Reshaping a nanobody against an Asp23/Gls24 family protein

A lone histidine sits on a strand near the end of the target, an Asp23/Gls24 family envelope stress response protein from Mycoplasmatota, or possibly one domain of it. That strand and a neighboring helix formed the site for a nanobody. All structures and outcomes here were computed, and none was measured.

Target sequence: MIEELRNSLLEKISLIPGIYGFTSINSDESELLGKSEWDKSIIIIKGNNGLKINLAVIILFSINTKATIKEVSSLVEYFLTSNNLKLESLNIHVKGVKL

Starting nanobody: QVQLQESGGGLVQSGGSLRLSCAASRNIFSILGMGWYRQAPGNQRELVASIDSDGRTDYVDSVKGRFTISRDIAENTVYLQMNSLNPEDTAVYYCKGSYEEGYNYHLYWGKGTQVTVSS

Here is the predicted structure of the unmutated complex.
Amino acid sequence: MIEELRNSLLEKISLIPGIYGFTSINSDESELLGKSEWDKSIIIIKGNNGLKINLAVIILFSINTKATIKEVSSLVEYFLTSNNLKLESLNIHVKGVKL
Amino acid sequence: QVQLQESGGGLVQSGGSLRLSCAASRNIFSILGMGWYRQAPGNQRELVASIDSDGRTDYVDSVKGRFTISRDIAENTVYLQMNSLNPEDTAVYYCKGSYEEGYNYHLYWGKGTQVTVSS
């Protein structure tokens, strides 16, 4: 169930216009992940008051970063609420920018 | 690393007032803003009031004129003044904060504080 939720969430995030793609959360470099490796971009931990989510992304330079972060945040909150889950924290690591 | 502490909840009679506080352990006034949300049993969490990085405020219609969101930037604190409370305002109230550090964007929810309005 957690794997299915993870994949569905990442697919939805990938459609956000300001998101170029995903990169490894544990790497110092911003290499674009192929779809089969997207699970390396996200860590989901059960906290005391809800899920703690860490996500590493590459964004598009041409799109306002603030707007992109707001869209990701809103999507994650909506997705979790729709699955009867609570969000405790969301950390979005912008590791790269595509020009 | 960021801790949000809500306080000021409790039991109050209808028509009464409460002031909620949400104190952060560090500067949380970022481009994403802050807000107060509430959740009654069996319902989804709803936005009550928000204040953005420019200090602009917004409220859900049911609380306009009765609730006021404000902030103290020096104290890293957001307040919700709740006046003319009625039993429909009974809920757990949550603070949501955001924080930007370099290229990392952090969003947090507090643990919540219970507000109970008796008739």
């Amino acid at each position: 169930m957690i794997e299915e939720l993870r994949n569905s969430l990442l697919e939805k995030i990938s459609l956000i216009p300001g998101i170029y793609g995903f990169t490894s959360i544990n790497s110092d470099e911003s290499e674009l992940l192929g779809k089969s490796e997207w699970d390396k971009s996200i860590i989901i931990i059960k906290g005391n008051n809800g899920l703690k989510i860490n996500l590493a992304v590459i964004i598009l330079f041409s799109i306002n970063t603030k707007a992109t972060i707001k869209e990701v945040s809103s999507l994650v909150e909506y997705f979790l609420t729709s699955n009867n889950l609570k969000l405790e924290s969301l950390n979005i690591h912008v590791k790269g920018v595509k020009l | 690393q960021v801790q949000l502490q809500e306080s000021g909840g409790g039991l109050v009679q209808s028509g009464g007032s409460l002031r909620l506080s949400c104190a952060a352990s560090r500067n949380i006034f970022s481009i994403l803003g802050m807000g107060w949300y509430r959740q009654a049993p069996g319902n989804q969490r709803e936005l009550v009031a928000s204040i953005d990085s420019d200090g602009r405020t917004d409220y859900v219609d049911s609380v306009k004129g009765r609730f006021t969101i404000s902030r103290d930037i020096a104290e890293n604190t957001v307040y919700l003044q709740m006046n003319s409370l009625n039993p429909e305002d009974t809920a757990v109230y949550y603070c949501k904060g955001s924080y930007e550090e370099g290229y990392n964007y952090h969003l947090y929810w507090g643990k919540g504080t219970q507000v109970t309005v008796s008739s």

Numbering runs sequentially along each chain, without an antibody scheme. The nanobody's CDR3 loop lay along the target strand, with Y103, Y105, L107 and framework W109 making backbone hydrogen bonds to target V94, I92, L90 and E88, respectively. Between them, nanobody N104, H106 and Y108 met target H93, N91 and S89, while CDR1 touched the helix. Each mutant was built on, and compared with, the best design so far.

The first mutant changed E to Q at position 100 and H to N at position 106, both in CDR3, and scored above the start. N106 kept the histidine's hydrogen bond to target N91 with less packing, and Q100, previously without a steady contact, grazed target K66. Nanobody N104 lost its hydrogen bond to target H93, so the contacts did not explain the gain. Both mutations were carried forward.

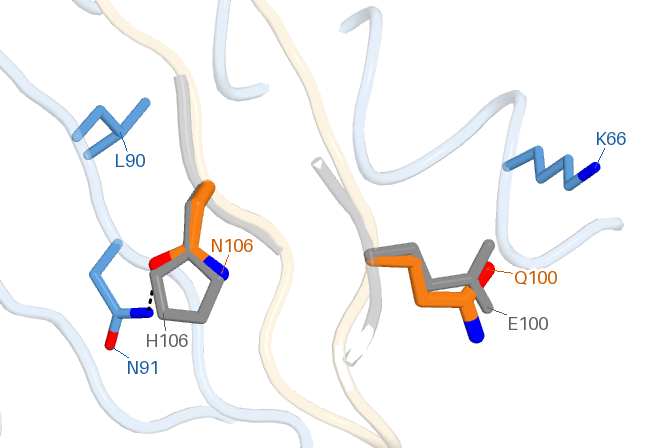
Positions 100 (E to Q) and 106 (H to N) near target K66, L90 and N91, with old side chains gray, new ones orange and target residues blue. In every panel, a dashed line is a polar contact in that particular model; the discussion ignores those that don't recur across predictions.

With Y to T at position 103, Y to R at position 105 and L to F at position 107, computed binding went down sharply. No reliable pose emerged. Y103 had rested on target V94, Y105 on T65, I69 and V94, and L107 on S73 and L90. Arginine may have suited the largely nonpolar patch beneath Y105 poorly.

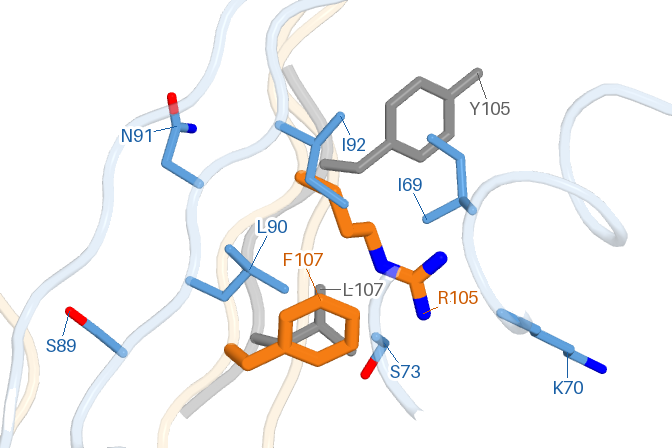
Positions 105 (Y to R) and 107 (L to F), overlaid on the earlier pose near target I69, S73 and L90.

The next mutant combined Y to P at position 103, Y to F at position 105 and N to D at position 106, and scored far below the best design so far. Its placement was uncertain. Proline lacks the amide hydrogen used in strand pairing, phenylalanine dropped a hydroxyl, and aspartate brought charge beside target N91. Any of these could have mattered.

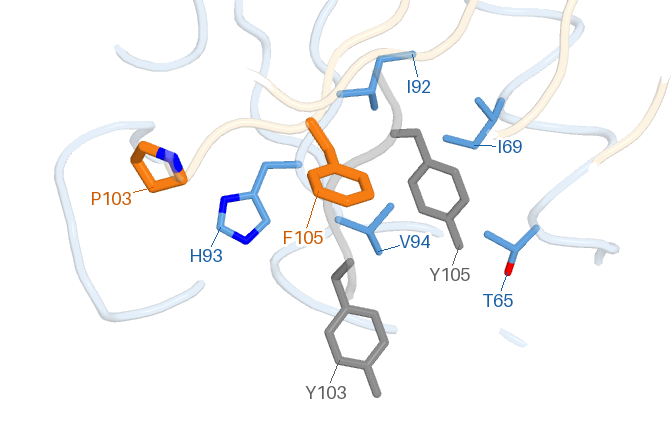
Positions 103 (Y to P) and 105 (Y to F), overlaid on the earlier pose near target I69 and V94.

Changing Y to A at position 105, L to T at position 107 and Y to H at position 108 sent computed binding steeply down. The complex could not be modelled reliably. All three side chains shrank, probably leaving less to cover target I69, L90 and S89.

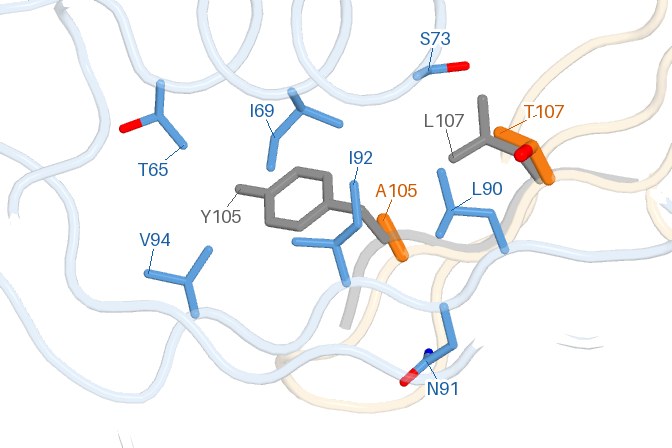
Positions 105 (Y to A) and 107 (L to T), overlaid on the earlier pose near target I69 and L90.

Y to G at position 105 and Y to F at position 108 together scored far below the best design so far. No clear pose was found. Phenylalanine retained the ring that had lain on target S89, whereas glycine removed everything that had covered T65, I69 and V94, making it the likelier cause.

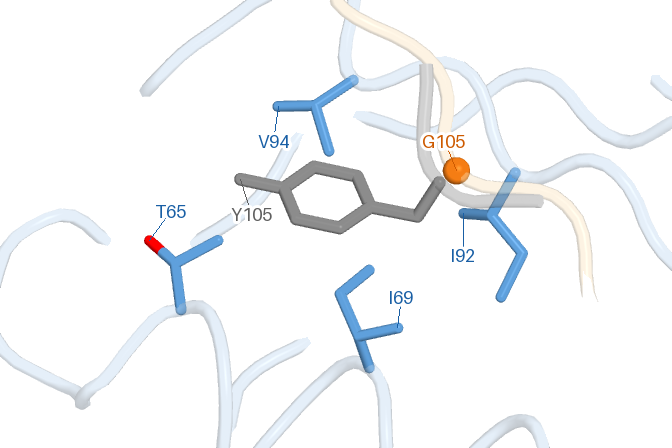
Position 105 (Y to G), overlaid on the earlier pose near target T65, I69 and V94.

Another mutant carried N to S at position 104 and L to P at position 107, and computed binding went down a long way. The pose was unresolved. N104 had leaned on target H93, and L107 had paired its backbone with target L90, a pairing proline would be expected to disrupt.

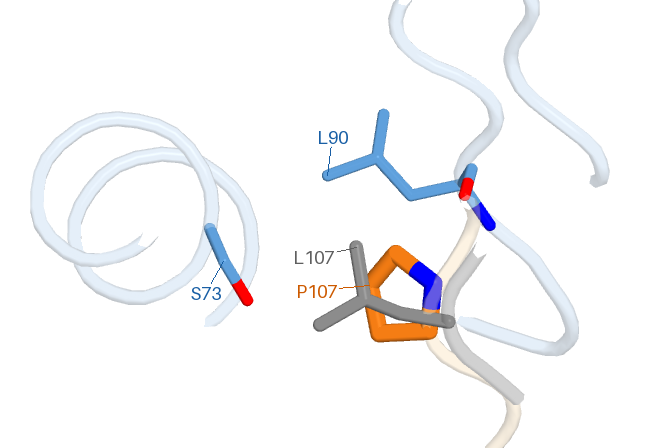
Position 107 (L to P), overlaid on the earlier pose near target S73 and L90.

K to R at position 96, at the base of CDR3, with L to F at position 107, scored about level with the best design so far. Arginine hydrogen-bonded to target S73, which lysine had only brushed. Phenylalanine kept leucine's contacts and also reached target I69. The extra contacts brought no clear benefit, and neither mutation was kept.

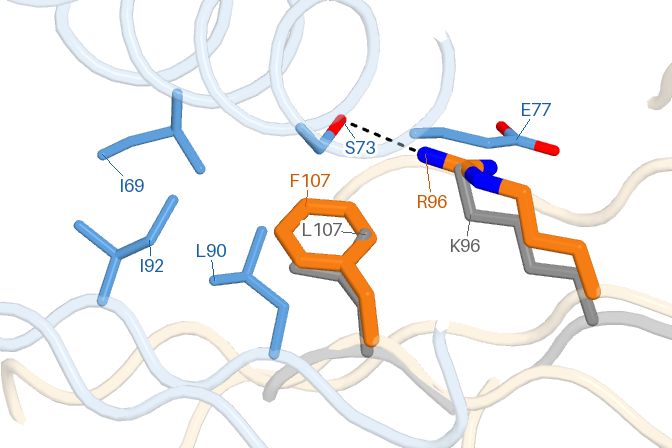
Positions 96 (K to R) and 107 (L to F) near target I69, S73, E77 and L90.

After Y to L at position 105 and Y to A at position 108, computed binding went far down. The nanobody found no dependable position. Leucine was still hydrophobic but may have fitted the patch at target I69 less well than a flat ring, while alanine offered little to target S89.

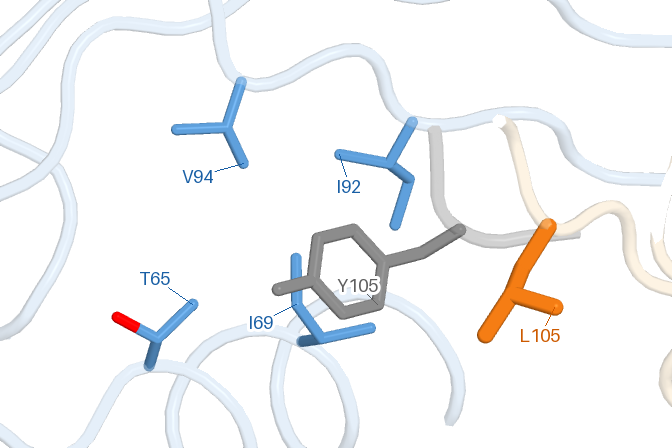
Position 105 (Y to L), overlaid on the earlier pose near target T65, I69 and V94.

K to L at position 96 and Y to S at position 105 scored far below the best design so far. The pose was again doubtful. K96 had only skimmed target S73, so losing the broad packing of nanobody Y105 seemed the greater cost.

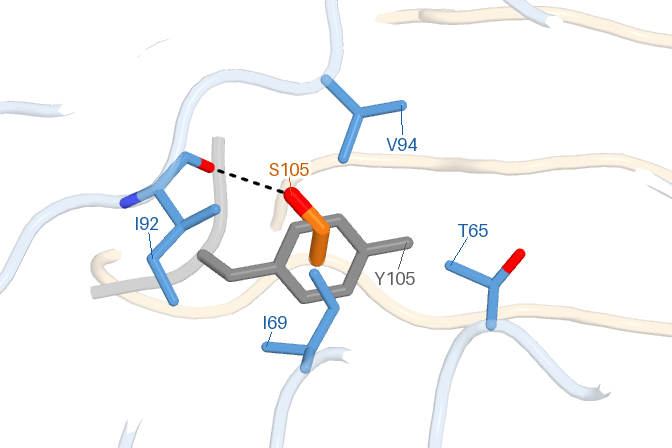
Position 105 (Y to S) near target T65, I69, I92 and V94.

Three adjacent mutations, N to D at position 104, Y to S at position 105 and N to Q at position 106, drove computed binding down heavily. No trustworthy complex resulted. The ring was gone, and the partners of target H93 and N91 had changed in charge and length, respectively, so the cause could not be isolated.

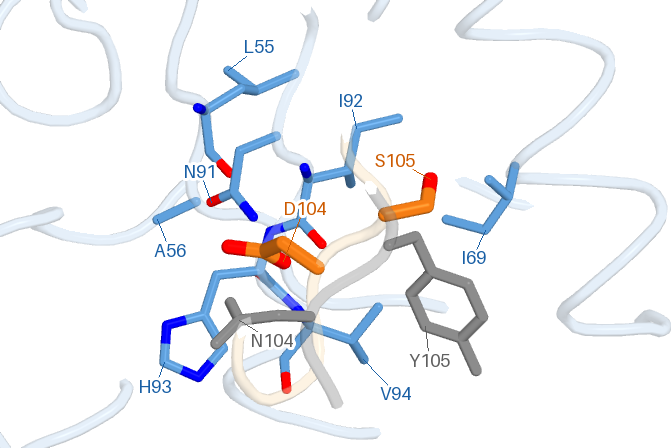
Positions 104 (N to D) and 105 (Y to S), overlaid on the earlier pose near target I69, H93 and V94.

A mutant with Y to M at position 103 and N to W at position 104 scored below the best design so far. Methionine preserved tyrosine's contacts with target V94. Tryptophan spread beyond target H93 onto N91 and I92, and nanobody Y108 gained a hydrogen bond to N91. The contacts showed no obvious loss, though this polar face of the strand may disfavor hydrophobic bulk.

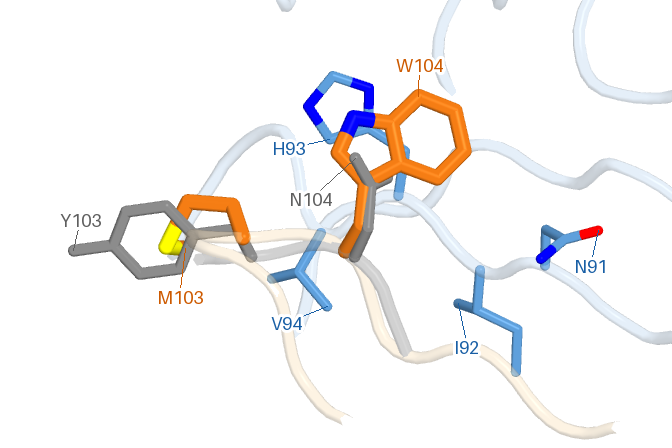
Positions 103 (Y to M) and 104 (N to W) near target N91, I92, H93 and V94.

With S to R at position 30 in CDR1, plus Y to F at position 99 and Y to S at position 103 in CDR3, computed binding went up greatly. S103 kept the backbone pairing with target V94 and traded packing for another hydrogen bond to that residue's backbone. Nanobody N104 and Y108 gained hydrogen bonds to target H93 and N91. Position 99 still had no steady contact, and position 30, previously free, now brought a positive charge near target K66, normally a liability. The richer bonding along the strand plausibly helped, although no mutation was tested alone. All three were carried forward.

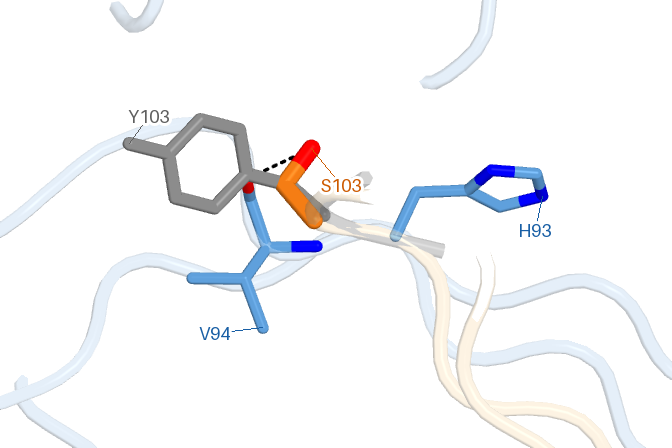
Position 103 (Y to S) near target H93 and V94.

Y to R at position 105, N to L at position 106 and L to R at position 107 scored far below the new best design. No convincing pose remained. Leucine could not reproduce asparagine's hydrogen bond to target N91, and the arginines put charge where nonpolar surfaces had faced target I69 and L90.

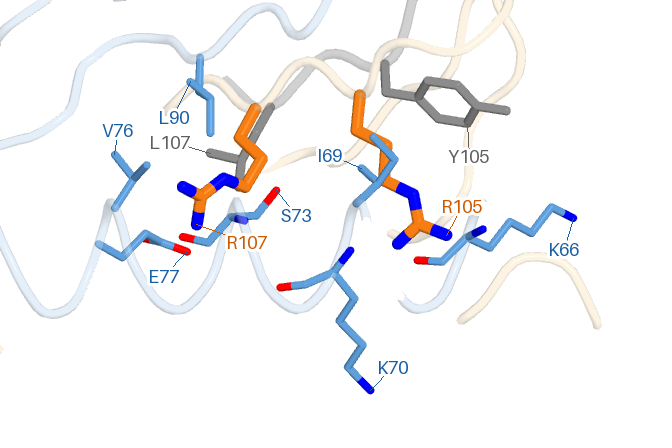
Positions 105 (Y to R) and 107 (L to R), overlaid on the earlier pose near target I69, K70 and L90.

The combination of S to N at position 103, Y to K at position 105 and Y to W at position 108 took computed binding far down. Its pose was unreliable. Besides replacing the ring over target I69 with a charged chain, it removed the hydroxyls that had probably bonded to target V94 and N91.

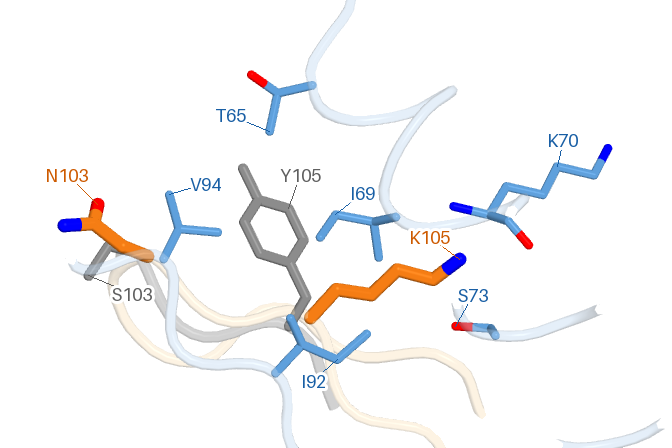
Positions 103 (S to N) and 105 (Y to K), overlaid on the earlier pose near target I69 and V94.

Y to H at position 105 with L to F at position 107 scored far below the best design so far. The docking was uncertain. F107 had been tolerated earlier alongside Y105, which pointed to histidine, a smaller and more polar ring, as a poor cover for target T65, I69 and V94.

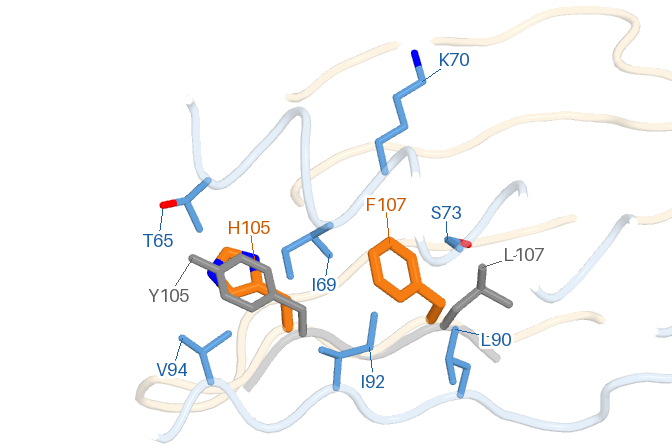
Positions 105 (Y to H) and 107 (L to F) near target T65, I69, L90 and V94.

R to K at position 30, L to E at position 32 and S to G at position 103 left computed binding about unchanged. In CDR1, K30 no longer crowded target K66, and E32 formed a salt bridge to it where leucine had made slight contact. Glycine kept the backbone pairing with target V94 but lost serine's extra bond. These effects may have cancelled, and nothing was kept.

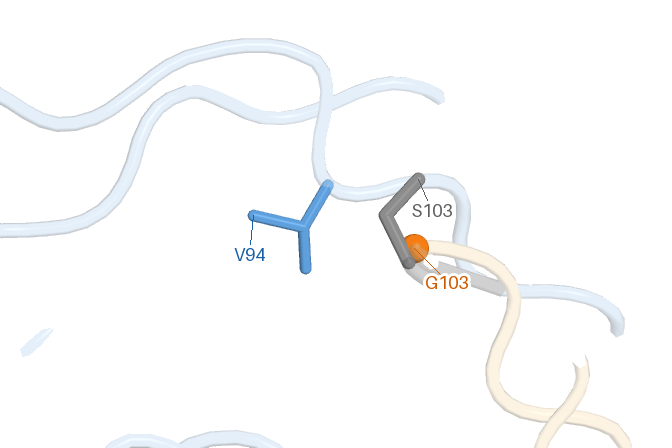
Position 103 (S to G) beside target V94.

Following R to A at position 30 and Y to I at position 105, computed binding went down markedly. No firm pose appeared. Alanine removed a like charge near target K66, which should have done little harm, so isoleucine probably failed to replace the ring over target I69.

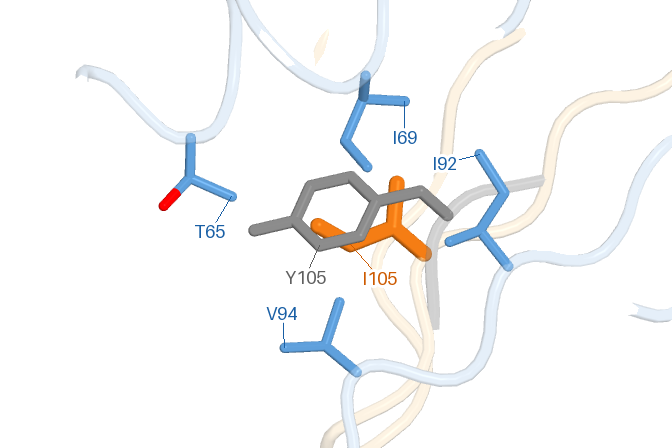
Position 105 (Y to I) near target T65, I69, I92 and V94.

G to S at position 33 in CDR1 and N to S at position 104 scored above the best design so far. Position 33 had no steady target contact before or after, and S104 kept asparagine's hydrogen bond to target H93 without its packing. The contacts left the gain unexplained, but it suggested that P107, rather than S104, had hurt the earlier pairing of those two. Both new serines were carried forward.

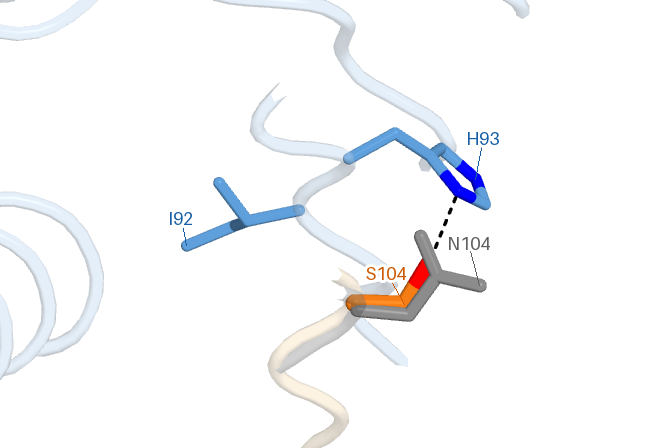
Position 104 (N to S) near target I92 and H93.

With R to S at position 30, Q to E at position 100 and S to L at position 104, computed binding went down. S30 withdrew a like charge from target K66, while E100 formed a salt bridge with it and nanobody L32 packed against it. However, L104 traded the hydrogen bond to target H93 for packing on N91 and H93, S103 lost its extra bond to target V94, and N106 lost packing on target N91. The losses along the strand apparently outweighed the better charge pairing.

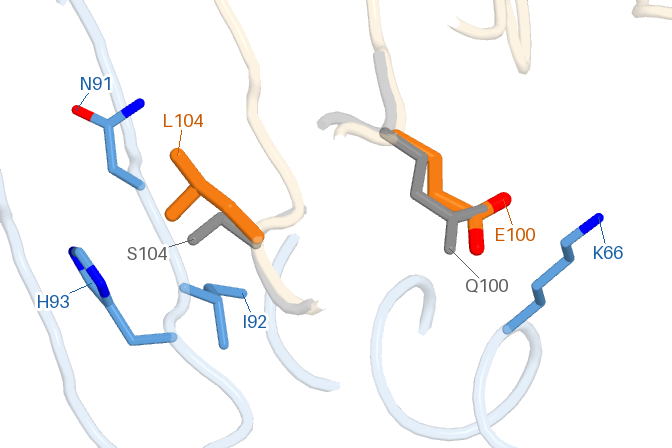
Positions 100 (Q to E) and 104 (S to L) near target K66, N91 and H93.

The best design overall carried R30, S33, F99, Q100, S103, S104 and N106. It scored far above the start, with a confidently predicted interface.

Final nanobody: QVQLQESGGGLVQSGGSLRLSCAASRNIFRILSMGWYRQAPGNQRELVASIDSDGRTDYVDSVKGRFTISRDIAENTVYLQMNSLNPEDTAVYYCKGSFQEGSSYNLYWGKGTQVTVSS

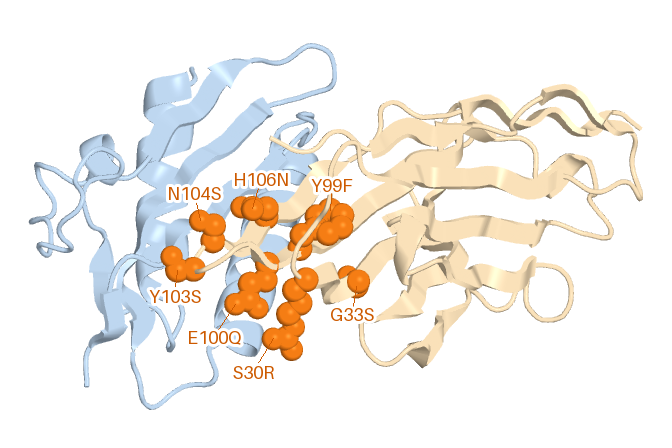
The final complex, with the target pale blue, the nanobody pale orange and side chains that differ from the start as orange spheres.

The predictions favored a binder that paired its backbone with the target strand through positions 103, 105, 107 and 109, which argued against proline there. They favored tyrosine at 105 over target T65, I69 and V94: every mutant replacing it fell far behind, although each carried other mutations too. Leucine or phenylalanine suited 107, while W109 packed on target E77 and L87, and K96 formed a salt bridge with E77.

Elsewhere along the strand, the predictions favored hydrogen-bonding side chains: serine at 103 for the target's V94 backbone, serine at 104 for H93, and asparagine at 106 and tyrosine at 108 for N91. Mutants with salt bridges to target K66 brought no net gain. The changes to avoid were large hydrophobic residues at 104, smaller or charged residues at 107 and, above all, loss of the tyrosine at 105.